Interface edits in a minibinder against phage major tail protein 2

The target is phage major tail protein 2 from Clostridia, or possibly one domain of it. Its site is an extended surface comprising the N-terminal region, a largely nonpolar helical stretch and neighbouring strands. The binder is a 68-residue miniprotein with two helices.

Target sequence: MALKTDYKADVFEGNRKYQISTDAQGKSEIVDVTTYSQEGDLFKPEDINAITTEINRMTREVELTLLAANWSSTAPYAQTVSVPGLKETDKVQMMSAIKSTTAVATANTWDKMGALVKAGIAGDGEATFYCPKKKPTSDFNIKLVGVSENE

Starting binder sequence: NFYDMSSEIDELKAQLHQGLTVLRRQLERDPHEHSEEINAQIEKIEELLEKLDELEELLDRSGFRSLQ

The two are predicted to dock like this:
Amino acid sequence: MALKTDYKADVFEGNRKYQISTDAQGKSEIVDVTTYSQEGDLFKPEDINAITTEINRMTREVELTLLAANWSSTAPYAQTVSVPGLKETDKVQMMSAIKSTTAVATANTWDKMGALVKAGIAGDGEATFYCPKKKPTSDFNIKLVGVSENE
Amino acid sequence: NFYDMSSEIDELKAQLHQGLTVLRRQLERDPHEHSEEINAQIEKIEELLEKLDELEELLDRSGFRSLQ
């Protein structure tokens, strides 16, 4: 996503100037009466919405299981997993799925098997993982972060 | 390919801080009733900065980094 980078500032001489007027009910209005030689750019709701959309994508996690039985037969060992919503243009990061509540034996397995994965490729609705040297011998989970929302 | 998100997070933080600067100048320009709308936008940007900090903590704690 290309975001605006050239916001211009207000340009005026001296200080900002305001006019205060009071209505018949005793309520006051403050009006900016500064003489500007340049009125600066606005930061608009659509700018906020564009950034929010990208942050929401960047924070979306998907937990996946890589199966010992599904690796290709020769190195580099490959496995493709369905990932609903993933786009080949998504900038995703692979992370551990281990949590503080994960049993120690499971955490040790996931850590050892996950360390064998050295590369991945995002495609539309699927991701392919590569182990260049050793084929994982156990099932294990990983997380992908930055997956587009399934529509 | 999988990415390291740190540079994208830094860029988004920079744009959000620029947005805060612009909105605070707008508030100075019109301190009147528009202040509620501008303050709501400022609060949203601060919320987004907080979400980016949380994402950085998640990425730092998880043990696996992006793979290429």

Every structure and binding effect described here is computed, not measured. Each variant is made from the best design so far, called the current lead, and compared with it. Edits always refer to binder residues.

1. V22W+Q26Y enlarges two residues of helix 1. V22 rests on target Y7, L42 and F43, while Q26 touches target L42 and hydrogen-bonds to the F43 backbone. The predicted verdict is greatly reduced binding. No reliable complex emerges, perhaps because this patch cannot accommodate both aromatic rings.

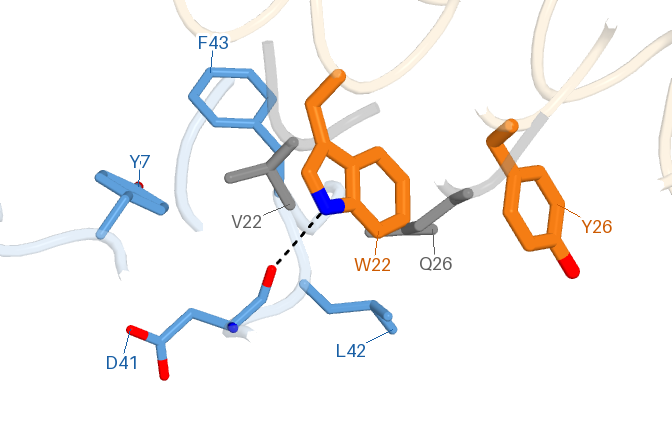
V22W+Q26Y beside target Y7, L42 and F43, with old side chains gray, new ones orange and target residues blue. In every panel, a dashed line is a polar contact in that particular model; the text follows the consensus of the predictions, so the two can differ.

2. F64K replaces a C-terminal loop residue that only grazes target S96 and D111. The variant is predicted to be on par with the current lead. The lysine finds no lasting partner, and there is probably little contact to lose.

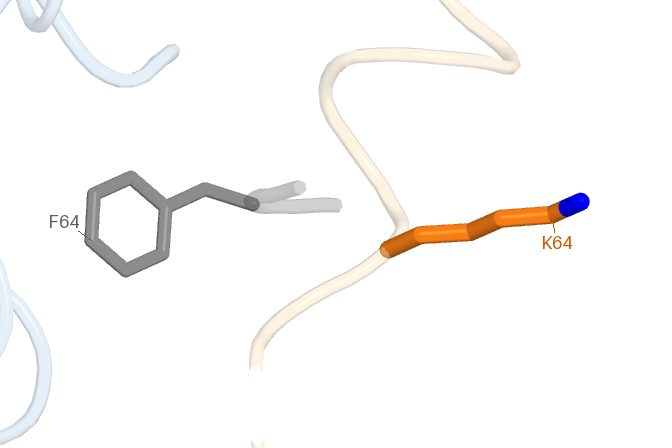
F64K, with the old binder superposed on the new pose and no target residue near enough to draw.

3. E28D+L55M alters E28, which forms a salt bridge with target R16, and helix 2 residue L55, which lies against target M58 and T59. Introduced into the current lead, the pair produces a predicted loss in binding. M55 preserves the packing, but D28 retains only a backbone hydrogen bond to target Y18, and binder R29 loses its bridge to target D32. Aspartate may be too short to reach R16.

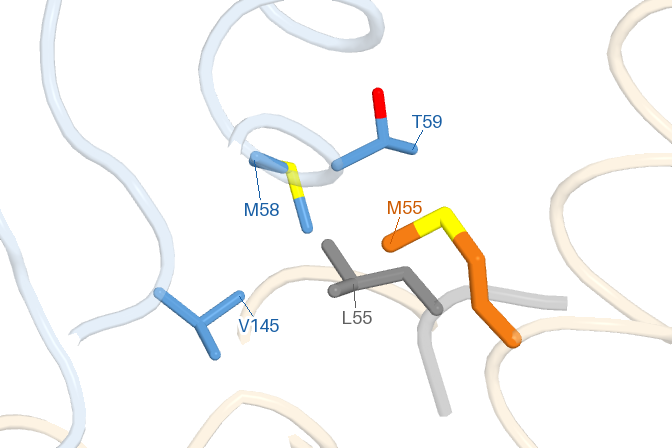
L55M with target M58, T59 and V145.

4. E28I+R29H+L48M changes E28, the partner of target R16; R29, which bridges to target D10, D32 and E39; and L48, which sits on target T52 and I55. This combination is predicted to worsen binding severely. The complex cannot be modelled with confidence. Removing both charges plausibly dismantles the salt-bridge network, although L48M may contribute.

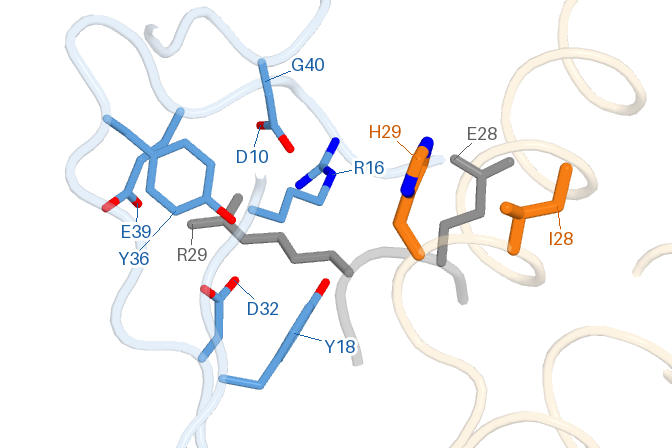
R29H and E28I among target D10, R16, Y18, D32 and E39.

5. L58R places a charge in helix 2, where leucine only brushes target E61 and M95. One would expect this variant to bind more tightly, and it becomes the current lead. R58 forms a salt bridge with target E61 and a hydrogen bond to the T59 backbone, so the gain probably comes from giving an exposed acid a partner. Binder F64 also settles onto target M94.

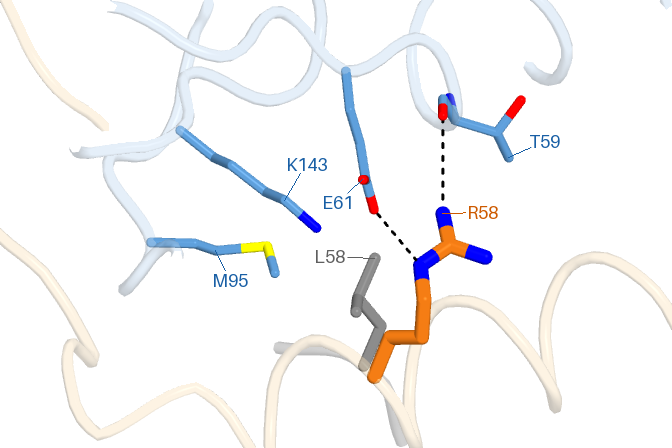
L58R with target T59, E61, M95 and K143.

6. Q18F+Q26L removes two amides from helix 1: Q18 lies on target Y7, and Q26 bonds to the target F43 backbone. Here the prediction is reduced binding. F18 still meets Y7, but L26 cannot donate the hydrogen bond, and binder V22 and L23 lose some packing. The amide at 26 may help seat this part of the helix.

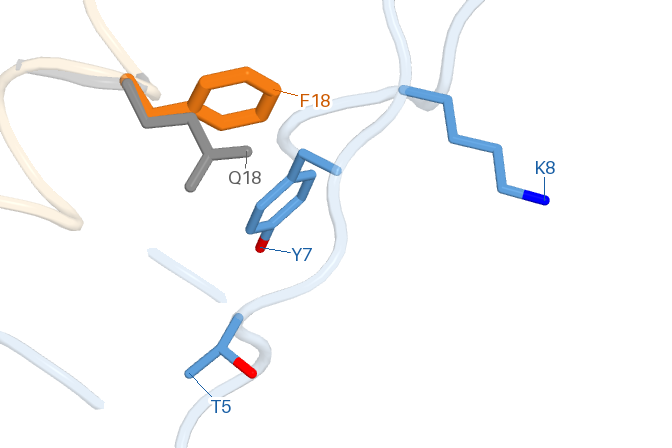
Q18F with target T5, Y7 and K8.

7. N1Q+L55D+F64H edits N1, backbone-bonded to target G120; L55, on target M58 and T59; and F64, now against target M94, M95, S96 and G114. The computed verdict is essentially unchanged binding. Q1 keeps the backbone bond, D55 retains only T59, and H64 has no stable contact. The contacts do not explain why these losses cost so little.

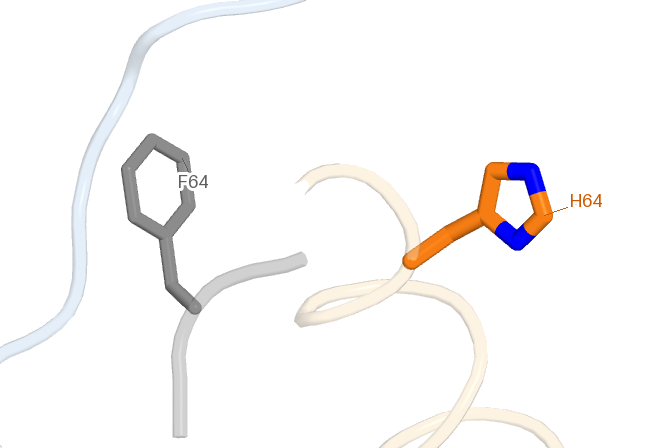
F64H, with the old binder superposed on the new pose and no target residue within drawing range.

8. K51F+L59A changes two residues of helix 2: K51 skims target I55 and N56, and L59 rests on target M95. The variant is predicted to bind more loosely than the current lead. F51 gains packing on I55, but A59 loses touch with the target, and binder F2 slips from target M94, F129 and L144. The lost nonpolar contact may outweigh the gain.

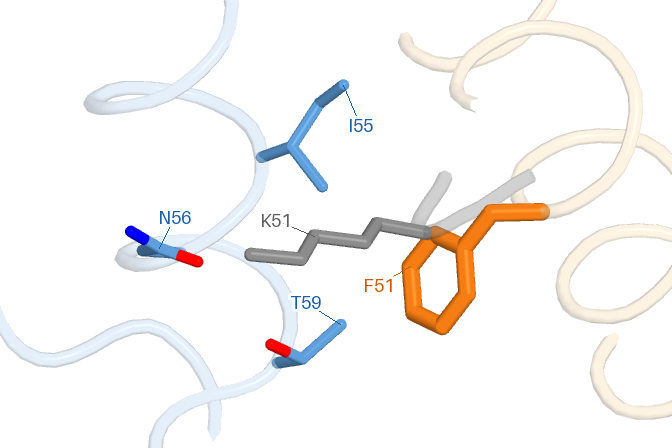
K51F with target I55, N56 and T59.

9. F2L+L48F+L55P alters F2, nestled among target V92, M94, F129 and L144, together with L48 and L55, which cover the target helix from T52 to T59. Introduced together, they produce a large predicted loss in binding. No dependable pose is found. Proline probably disrupts helix 2, though a smaller side chain at 2 or a bulkier one at 48 could also be responsible.

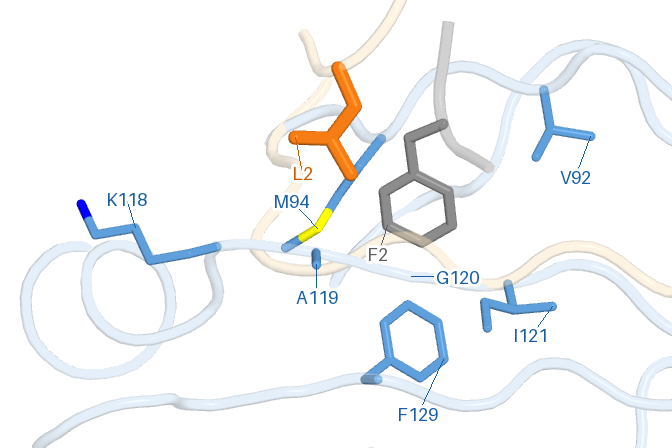
F2L, superposed on the earlier design's pose, with target V92, M94, G120 and F129.

10. M5L+Q41M+S66F changes M5, which touches target M58, Q93 and V145; Q41, on target I48; and S66, a loop residue without a settled partner. These edits are predicted to improve binding, and all are carried forward. L5 lies against target K91 and Q93, M41 spans P45 and I48, and F66 covers M94, V117, K118 and A119. The added nonpolar contact is a plausible cause, but no edit can be credited individually.

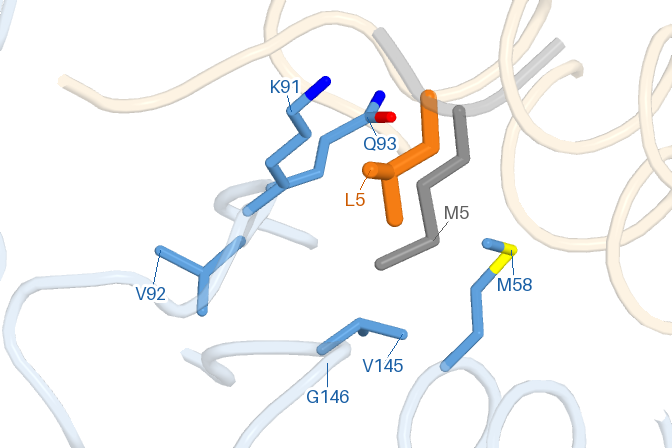
M5L with target M58, K91, V92, Q93 and V145.

11. L48M alone replaces the leucine lying on target T52 and I55. One would expect the variant to bind more weakly than the current lead. M48 keeps both contacts and adds target I51, so the contacts do not account for the decline. The branched, less flexible leucine may simply fit better.

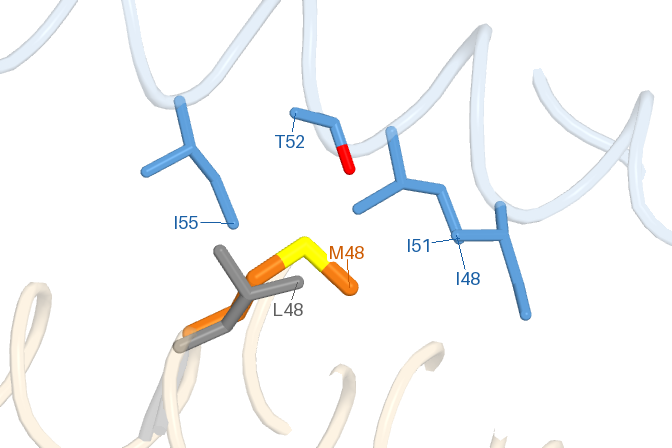
L48M with target I48, I51, T52 and I55.

12. E37D shortens a helix 2 residue that makes no persistent contact with the target. The prediction is no appreciable effect on binding. D37 is equally unengaged, as suits a conservative edit outside the interface.

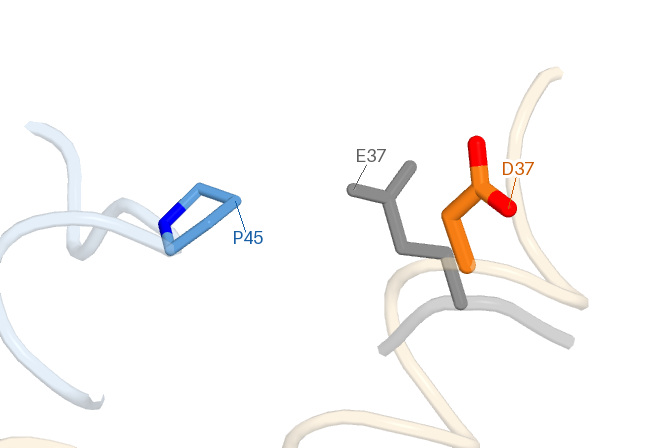
E37D with target P45.

13. L12E+Q26K+R58E alters L12, packed against target E54 and M58; Q26, bonded to the target F43 backbone; and R58, paired with target E61. The predicted verdict is reduced binding. E12 loses contact with E54, K26 loses the hydrogen bond, and E58 faces the like charge of E61, although it bridges to target K143. Repulsion near both target acids and the missing bond may all contribute.

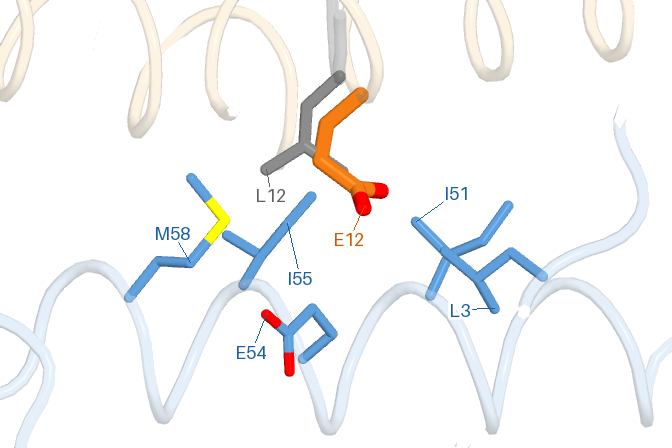
L12E with target L3, I51, E54, I55 and M58.

14. L5Y+Q15A+S62R changes L5, on target K91 and Q93; Q15, on target L3; and S62, which touches target M95 and pairs with the S96 backbone. The variant is predicted to bind far more loosely. Y5 reaches target M58 and V145 but loses its backbone bond to Q93, A15 makes only glancing contacts, and R62 disengages. Binder F2 also loses its bond to target G120, suggesting that the larger residues unseat the binder from the strands.

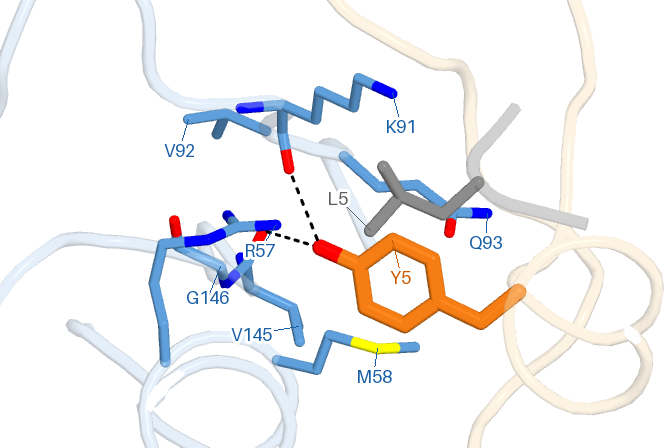
L5Y with target M58, K91, V92, Q93 and V145.

15. Q15I+F64Y edits Q15, resting on target L3, and F64, lying across target M94, M95, S96 and G114. Introduced into the current lead, the pair produces a predicted gain in binding and is retained. I15 contacts target L3, T5 and I51, while Y64 keeps its packing and adds a hydrogen bond involving the backbone at target Q93. Binder Q18 now bonds to the target T5 and Y7 backbone. Isoleucine plausibly suits its largely nonpolar neighbours, though the two edits are not separated.

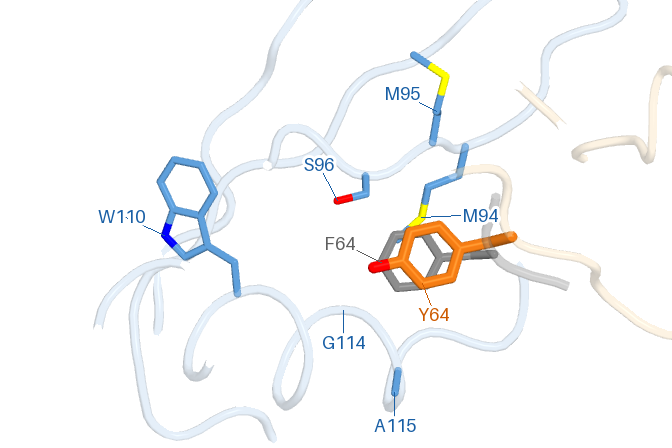
F64Y with target M94, M95, S96, W110 and G114.

16. D4G+S62N changes D4, which is marginally in touch with target Q93, and S62, which meets target M95 and S96. These edits are predicted to leave binding about the same. N62 preserves both interactions, and G4 grazes target K91. Binder Y3 loses its hold on target K91 and V92, perhaps offset by new packing from binder F2 and L5.

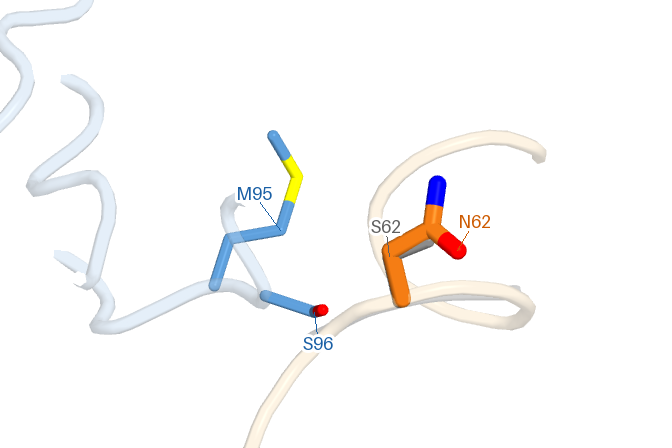
S62N with target M95 and S96.

The best design is variant 15, which carries M5L+Q15I+Q41M+L58R+F64Y+S66F. It is predicted to bind far better than the starting design, with a confidently modelled interface.

Final binder sequence: NFYDLSSEIDELKAILHQGLTVLRRQLERDPHEHSEEINAMIEKIEELLEKLDELEERLDRSGYRFLQ

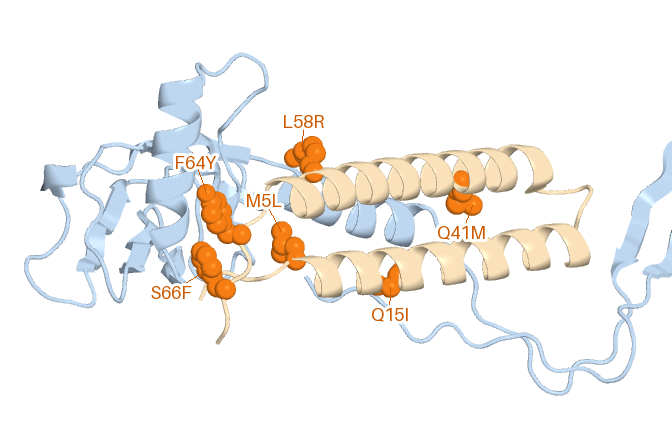
The final complex, with the target pale blue, the binder pale orange and side chains that differ from the start as orange spheres.

The predictions favor a long nonpolar interface with polar partners at specific sites. Along the target's helical stretch and the residues before it, they favor aliphatic side chains at binder positions 12, 15, 22 and 41, and leucine over methionine at 48. Against the strands, they favor aromatic rings at 2 and 66, leucine at 5 and 59, and a small residue such as serine or asparagine at 62. Tyrosine suits 64, although that position tolerates other residues.

The clearest single predicted gain is arginine at binder 58, facing target E61. The models also favor keeping binder E28 opposite target R16, R29 among target D10, D32 and E39, and Q26 bonded to the target F43 backbone. They disfavor acids at binder 12 and 58, added bulk at 22 and 26, large side chains at 5 and 62, and proline within helix 2. Most of these preferences come from combined edits and so remain inferences.